The starting design is a 68-residue minibinder that meets its target, a DUF177 domain-containing protein from Campylobacter, with its first two helices and the loop between them.

Target sequence: MKIAFAKVANKNIDFELKDKNLNFSGILKRLDPKLVECLGKMKGEISYICDRCGCEMTLPVDQDVKLILSEGIYVDKENELSDTMEFFDGDIDLNEVFKSELEAFKSDYFYCENCRNL

Starting design: SPEIRLAAKKALKVLAYNKRAKSHFIKKYGDKELAERLVEIYESGLSEEEKIRKIEEAFREYLARKAQ

Predicted structure:
Amino acid sequence: MKIAFAKVANKNIDFELKDKNLNFSGILKRLDPKLVECLGKMKGEISYICDRCGCEMTLPVDQDVKLILSEGIYVDKENELSDTMEFFDGDIDLNEVFKSELEAFKSDYFYCENCRNL
Amino acid sequence: SPEIRLAAKKALKVLAYNKRAKSHFIKKYGDKELAERLVEIYESGLSEEEKIRKIEEAFREYLARKAQ
């Protein structure tokens, strides 16, 4: 799903993406001529492999997403950390946002019920 | 160590699919030197296995700094 930066004007744009049992939904809000804020939530479940024993499990997901979407290069201030994604073709690719946030979530360790309390 | 190797493999996935991987690692580990090193290793021309080994080394160095 691609949404042009130019389409995000005075009114917020609602979005929703689904991948099996996982939903990514929220709003796009104009911050300035080059920046759009993505305020969203990933909610549902994914198939996962336990990080301790390797068994198949279902991993519940309930994550807030707050990102700055930049039309072109975004320069951080020296002492500032920002959650920013840059796009260079004039479009916001919400599938890329979704994939990026899901992989960041999966960077933590998750364990099946049998391993969780060990 | 199996834990460090798993962490290195996860870091490679984040670097491949998360467009803001540097910011993610700074937030996750609280260490800018580690985050910069992970990006540098990913952008190198090394094989995946060589990248994993160098990322493991970077994590060991980070853990040594944190133990101070």

In the binder's first helix, Leu6 and Lys10 sit by the target's Asp51 and Tyr109. Tyr17, in the loop, lies against a target helix at Lys99 and Glu103. From the second helix, Arg20, Lys27 and Lys28 form salt bridges with acidic target residues. Throughout, residues numbered below 30 are the binder's and the rest are the target's.

All structures and outcomes here are computed, with none measured in an experiment. Each step mutates the parent sequence, the best design up to that point, and is compared with it.

## Position 14

What does Val14Met do? The variant is expected to be a weaker binder, so the parent stays. Val14 only grazes the target's Glu103 and Ser107. With methionine the complex cannot be modelled reliably, leaving no contacts to explain the loss.

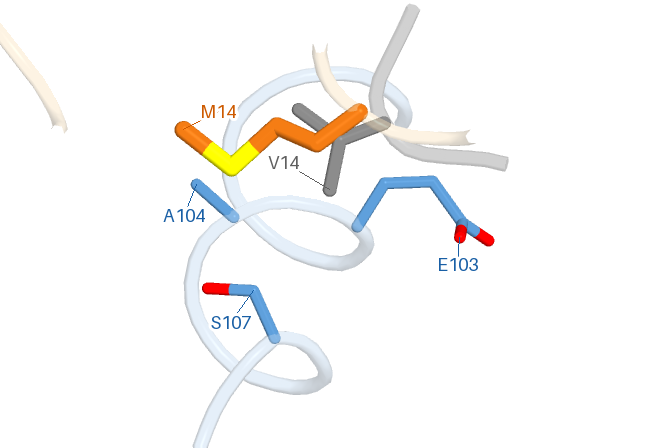
Val14Met near Glu103, Ala104 and Ser107, with the old side chain gray, the new one orange and the target's residues blue. Throughout, dashed lines are the polar contacts of just the one model drawn; the text goes by what most predictions agree on, which may be fewer bonds.

## Positions 17 and 18

What comes of Tyr17Phe with Asn18Pro? This design is expected to be a much stronger binder and becomes the parent sequence. Tyr17 lies against the target's Lys99 and Glu103, whereas Phe17 rests on Lys99 and Ser100. Pro18 gives up asparagine's hydrogen bonds to Ser100 and makes no lasting contact. Nearby, Lys19 gains a hydrogen bond to the Tyr74 backbone and a salt bridge with Asp76. Proline may stiffen the start of the second helix, but neither mutation can be credited alone.

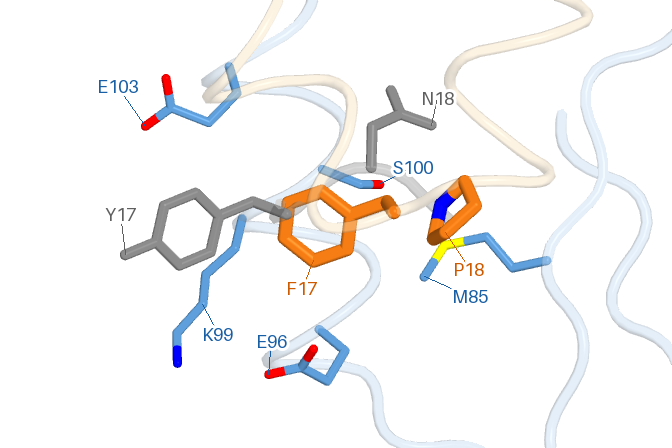
Tyr17Phe and Asn18Pro by the target's Met85, Glu96, Lys99, Ser100 and Glu103, with the old binder laid onto the new pose.

## Positions 3 and 20

How does Glu3Asp fare alongside Arg20Val? A much weaker binder is expected, and both are dropped. Asp3 keeps the backbone hydrogen bond to the target's Tyr109. Arg20 bridges Asp83 and Glu101, while the short, neutral valine contacts only Met85, and Lys19 loses its new bonds too. The lost charge is the likelier cause, though it is not isolated.

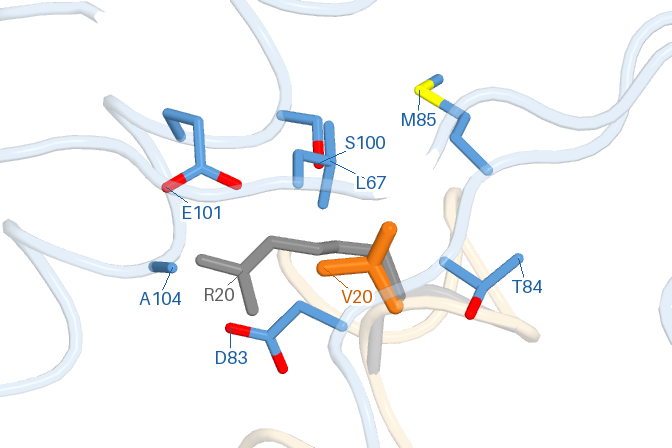
Arg20Val among target residues including Asp83, Met85 and Glu101.

## Position 26

Does Ile26Leu matter? Yes, it is expected to give a weaker binder and is not kept. Ile26 nestles against the target's Leu81, but leucine just brushes Glu80 and Leu81. Moving the side chain's branch point seems to loosen this hydrophobic contact.

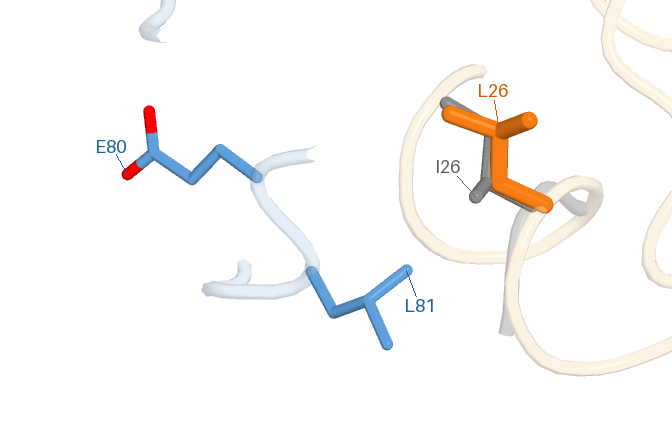
Ile26Leu beside the target's Glu80 and Leu81.

## Positions 3 and 24

What about Glu3Asp with His24Phe? The pair is expected to make a weaker binder, so the parent stands. Asp3 again holds its backbone bond. Phe24 sits against the target's Ala104 and Ser107 but cannot form histidine's hydrogen bond to Ser107, which may account for the loss.

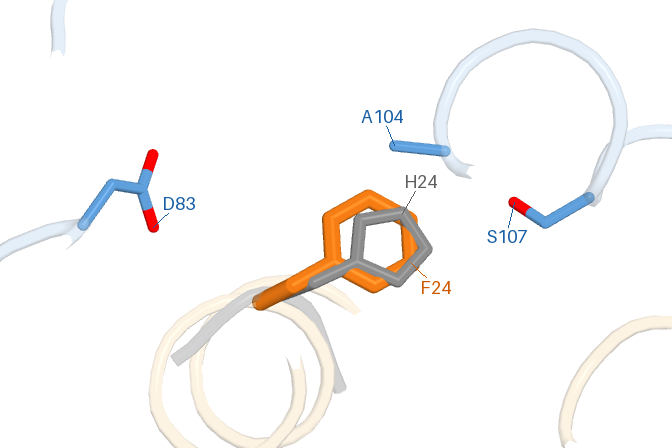
His24Phe with the target's Asp83, Ala104 and Ser107.

## Positions 17 and 20

What follows from Phe17Asn and Arg20His? The result is expected to be a weaker binder and is set aside. Asn17 leaves the target's Lys99 and Ser100 for Met85. His20 makes broad contact and hydrogen-bonds to Ser100 and Glu101, but the salt bridges with Asp83 and Glu101 are gone. Either the missing ring at 17 or the missing charge at 20 could be responsible.

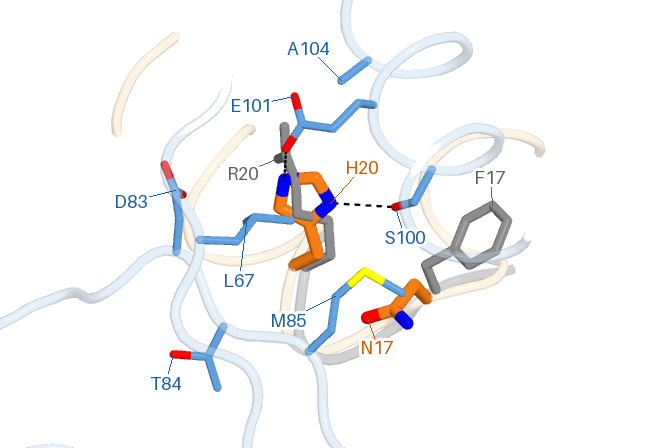
Arg20His and Phe17Asn near target residues including Asp83, Met85, Ser100 and Glu101.

## Positions 10 and 14

How do Lys10Asp and Val14Ile work together? They are expected to yield a far weaker binder, and neither is retained. Lys10 forms a salt bridge with the target's Asp51 and hydrogen-bonds to Tyr48 and the backbones of Lys106 and Asp108, while Val14 touches Glu103. The variant has no dependable placement. Aspartate would plausibly be repelled by Asp51, though isoleucine's share is unknown.

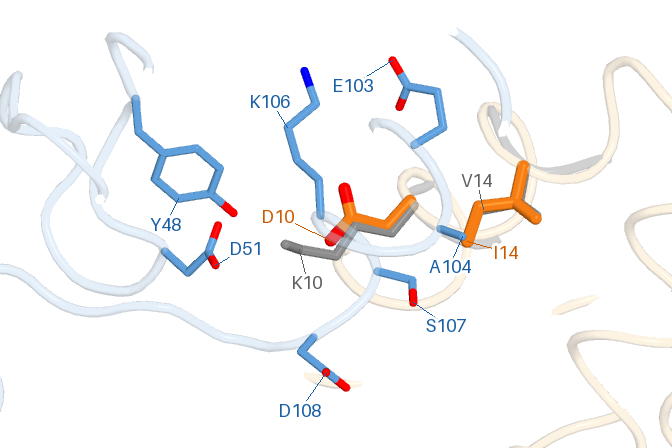
Lys10Asp and Val14Ile, laid onto the earlier design's pose, near target residues including Tyr48, Asp51 and Glu103.

## Position 10

And Lys10Gln by itself? This is expected to be a much weaker binder, leaving the parent unchanged. Again the position on the target is uncertain. Glutamine can donate hydrogen bonds but is neutral and shorter, which suggests that the site around Asp51 needs lysine's charge, its reach or both.

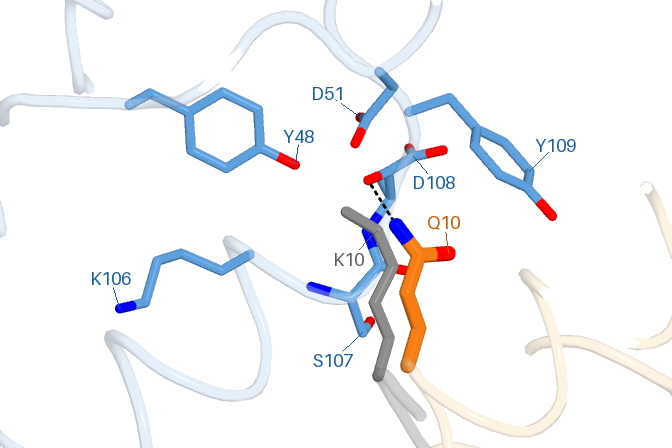
Lys10Gln with the target's Tyr48, Asp51 and Lys106 to Tyr109.

## Positions 6 and 23

What is the effect of Leu6Phe with Ser23Asn? The design is expected to be a far weaker binder and is discarded. Leu6 contacts the target's Asp51 and Tyr109, and phenylalanine keeps only Asp51. Asn23 trades serine's hydrogen bond with Asp83 for bonds to Asp76 and the Ser82 backbone. Either larger side chain may fit poorly, and this step cannot separate them.

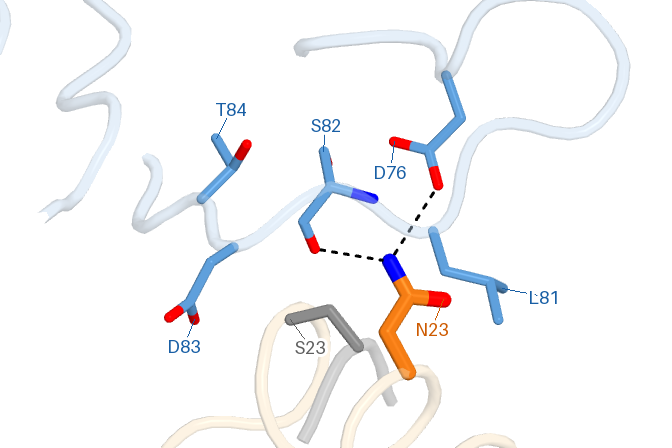
Ser23Asn by the target's Asp76 and Leu81 to Thr84.

## Positions 6 and 27

Where do Leu6Trp and Lys27Gln lead? They lead to what is expected to be a much weaker binder, so both are dropped. Trp6 hydrogen-bonds to the target's Asp51 and stays against Tyr109, but Glu3 loses its bond to that tyrosine. Gln27 forfeits lysine's salt bridge with Asp83 and hydrogen bond to the Leu81 backbone. Bulk at 6 and lost charge at 27 are both possible causes.

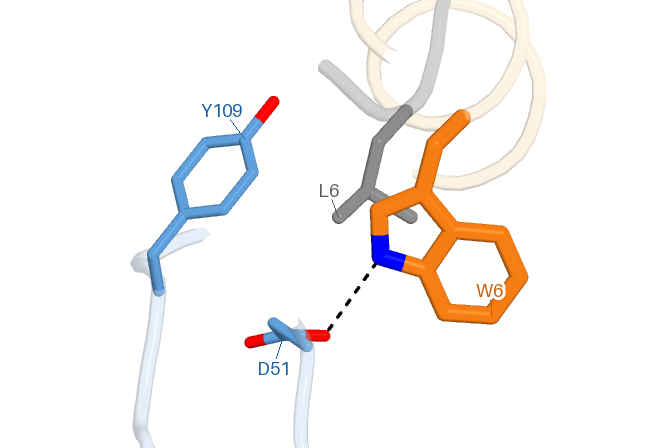
Leu6Trp next to the target's Asp51 and Tyr109.

## Position 19

What does Lys19Arg change? The mutant is expected to be a weaker binder, and lysine stays. Arginine keeps the salt bridge with the target's Asp76 but loses the one with Glu86 and the hydrogen bond to the Tyr74 backbone. Positive charge alone appears insufficient, and lysine's compact tip may fit better.

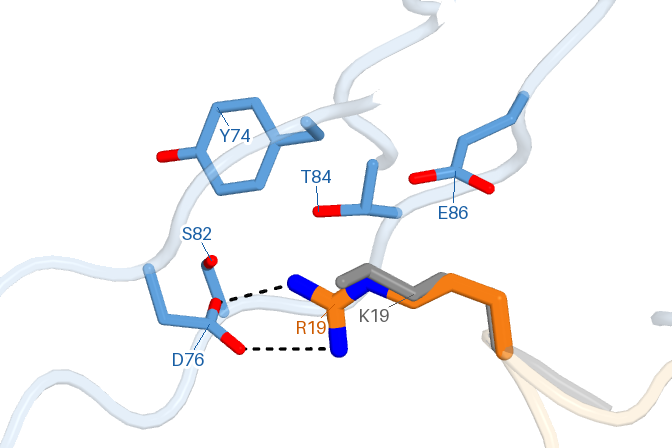
Lys19Arg among the target's Tyr74, Asp76, Ser82, Thr84 and Glu86.

## Position 14 again

What does Val14Phe bring? It is expected to make a stronger binder, and this becomes the parent sequence. Valine touches the target's Glu103, while the ring extends to Ala104 as well. Phe17 gains contact with Met85 and Glu103, although the Glu3 bond to Tyr109 and the Lys19 bridge to Glu86 are lost. Given methionine's result, a rigid, flat ring probably matters more than size alone.

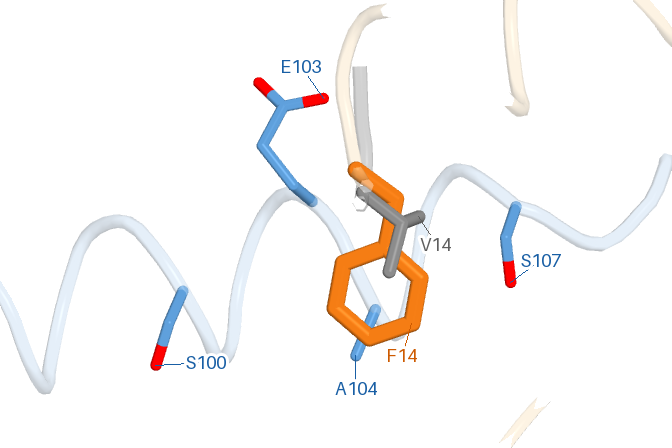
Val14Phe by the target's Ser100, Glu103, Ala104 and Ser107.

## Position 19 again

How does Lys19Glu turn out? A weaker binder is expected, so it is not carried forward. Glutamate loses the bonds to the target's Tyr74 and Asp76 and lies close to Glu86, where the like charges probably repel.

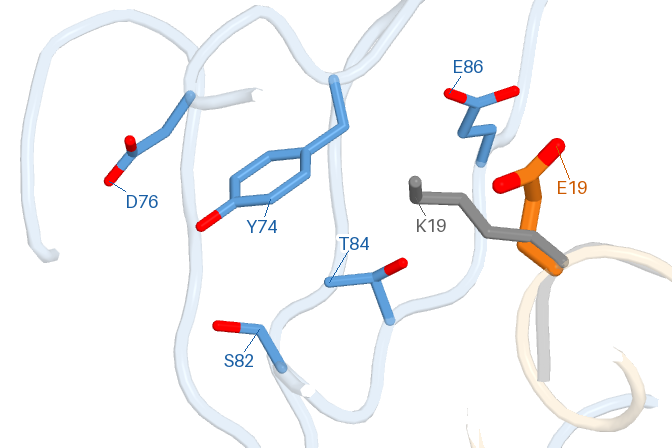
Lys19Glu with the target's Tyr74, Asp76, Ser82, Thr84 and Glu86.

## Position 10 again

What happens with Lys10Glu? This variant is expected to be a far weaker binder, and the parent remains. Lysine's network around the target's Asp51 disappears and the binder shifts, leaving Glu10 against Phe110 and near the similarly charged Glu103. Lys9 takes up a salt bridge with Asp51, apparently without compensating. Together with the aspartate and glutamine variants, this points to Lys10 as an anchor.

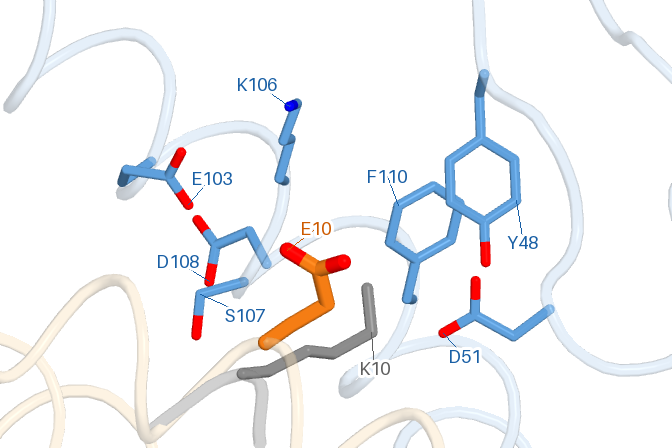
Lys10Glu near target residues including Asp51, Glu103 and Phe110.

## Back to position 19

What about Lys19Trp? The design is expected to be a much weaker binder and is set aside. Tryptophan lies against the target's Glu86 and Phe88, with a backbone hydrogen bond to Glu86, but abandons Tyr74 and Asp76. Ser23 also loses its hold on Leu81 and Ser82, so the bulky ring may unseat this part of the helix.

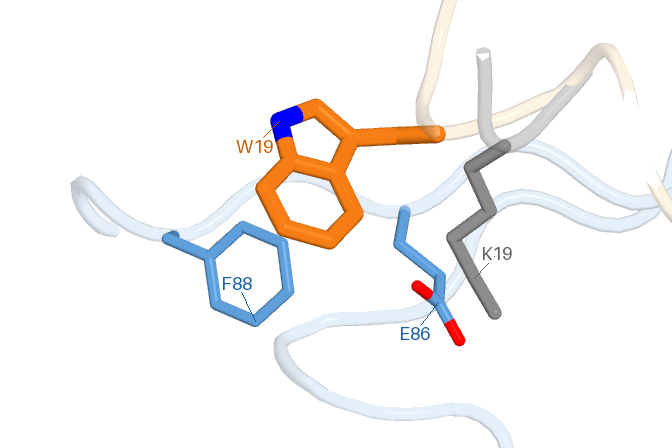
Lys19Trp with the target's Glu86 and Phe88, the old binder laid onto the new pose.

## Back to position 14

What results from Phe14Glu? It is expected to be a weaker binder, so phenylalanine stays. Glutamate contacts the target's Ser107 in place of Glu103 and Ala104, and Phe17 also leaves Glu103. An acid seems a poor substitute for a ring beside a target glutamate.

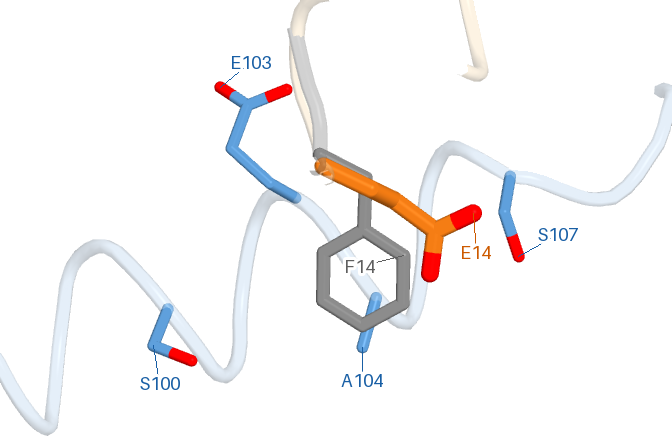
Phe14Glu by the target's Ser100, Glu103, Ala104 and Ser107.

## Position 16

Does Ala16Lys make a difference? Predicted binding is essentially unchanged, and the parent is kept. Neither side chain makes lasting contact with the target, which probably explains the tolerance.

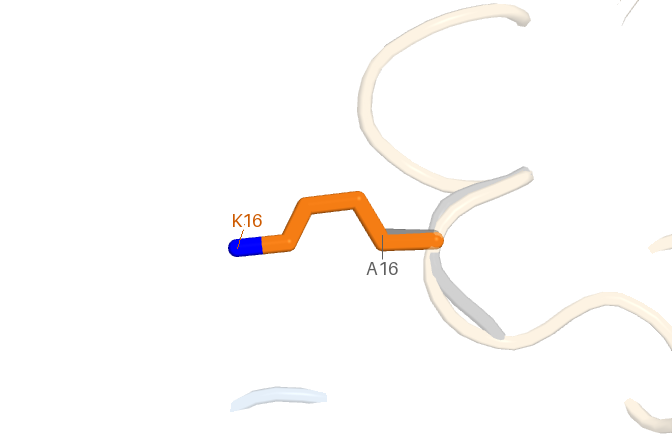
Ala16Lys, with no target residue close enough to draw.

## Position 20

What does Arg20Phe do? This is expected to be a far weaker binder, and arginine stays. Arg20 lies against the target's Leu67 and Met85, hydrogen-bonds to Ser100 and bridges Asp83 and Glu101. With phenylalanine, no trustworthy complex emerges. As with valine and histidine, the likely problem is leaving those acids without a charged partner.

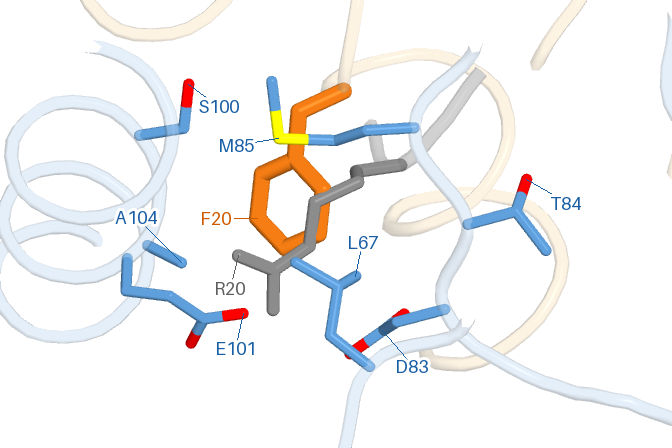
Arg20Phe among target residues including Leu67, Asp83, Met85 and Glu101.

## What this target favors

The best design carries Val14Phe, Tyr17Phe and Asn18Pro. It has a confidently modelled interface and is expected to be a much stronger binder than the start.

Final design: SPEIRLAAKKALKFLAFPKRAKSHFIKKYGDKELAERLVEIYESGLSEEEKIRKIEEAFREYLARKAQ

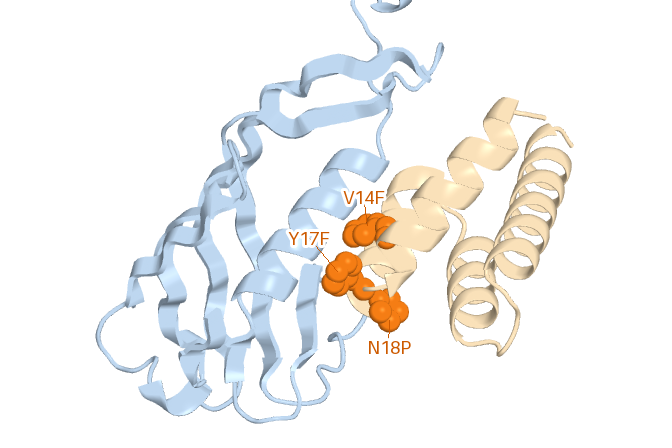
The final complex, with the target pale blue, the binder pale orange and the side chains that differ from the start as orange spheres.

The predictions favor positive side chains at the target's acidic sites: Lys10 at Asp51, Arg20 between Asp83 and Glu101, and Lys19 at Asp76 and the Tyr74 backbone. Every replacement tried at these positions lowers predicted binding, even arginine for Lys19.

They also favor phenylalanine at 14, over the target's Glu103 and Ala104, and isoleucine at 26, against Leu81. Phe17, along the target helix, and Pro18 are supported as a pair. Leu6, Ser23, His24 and Lys27 look worth keeping, though each is changed only alongside another mutation, while position 16 tolerates lysine.

The changes the predictions disfavor are acids at 10, 14 or 19, methionine at 14, and any loss of the charged anchors, including swapping Lys19 or Arg20 for an aromatic ring.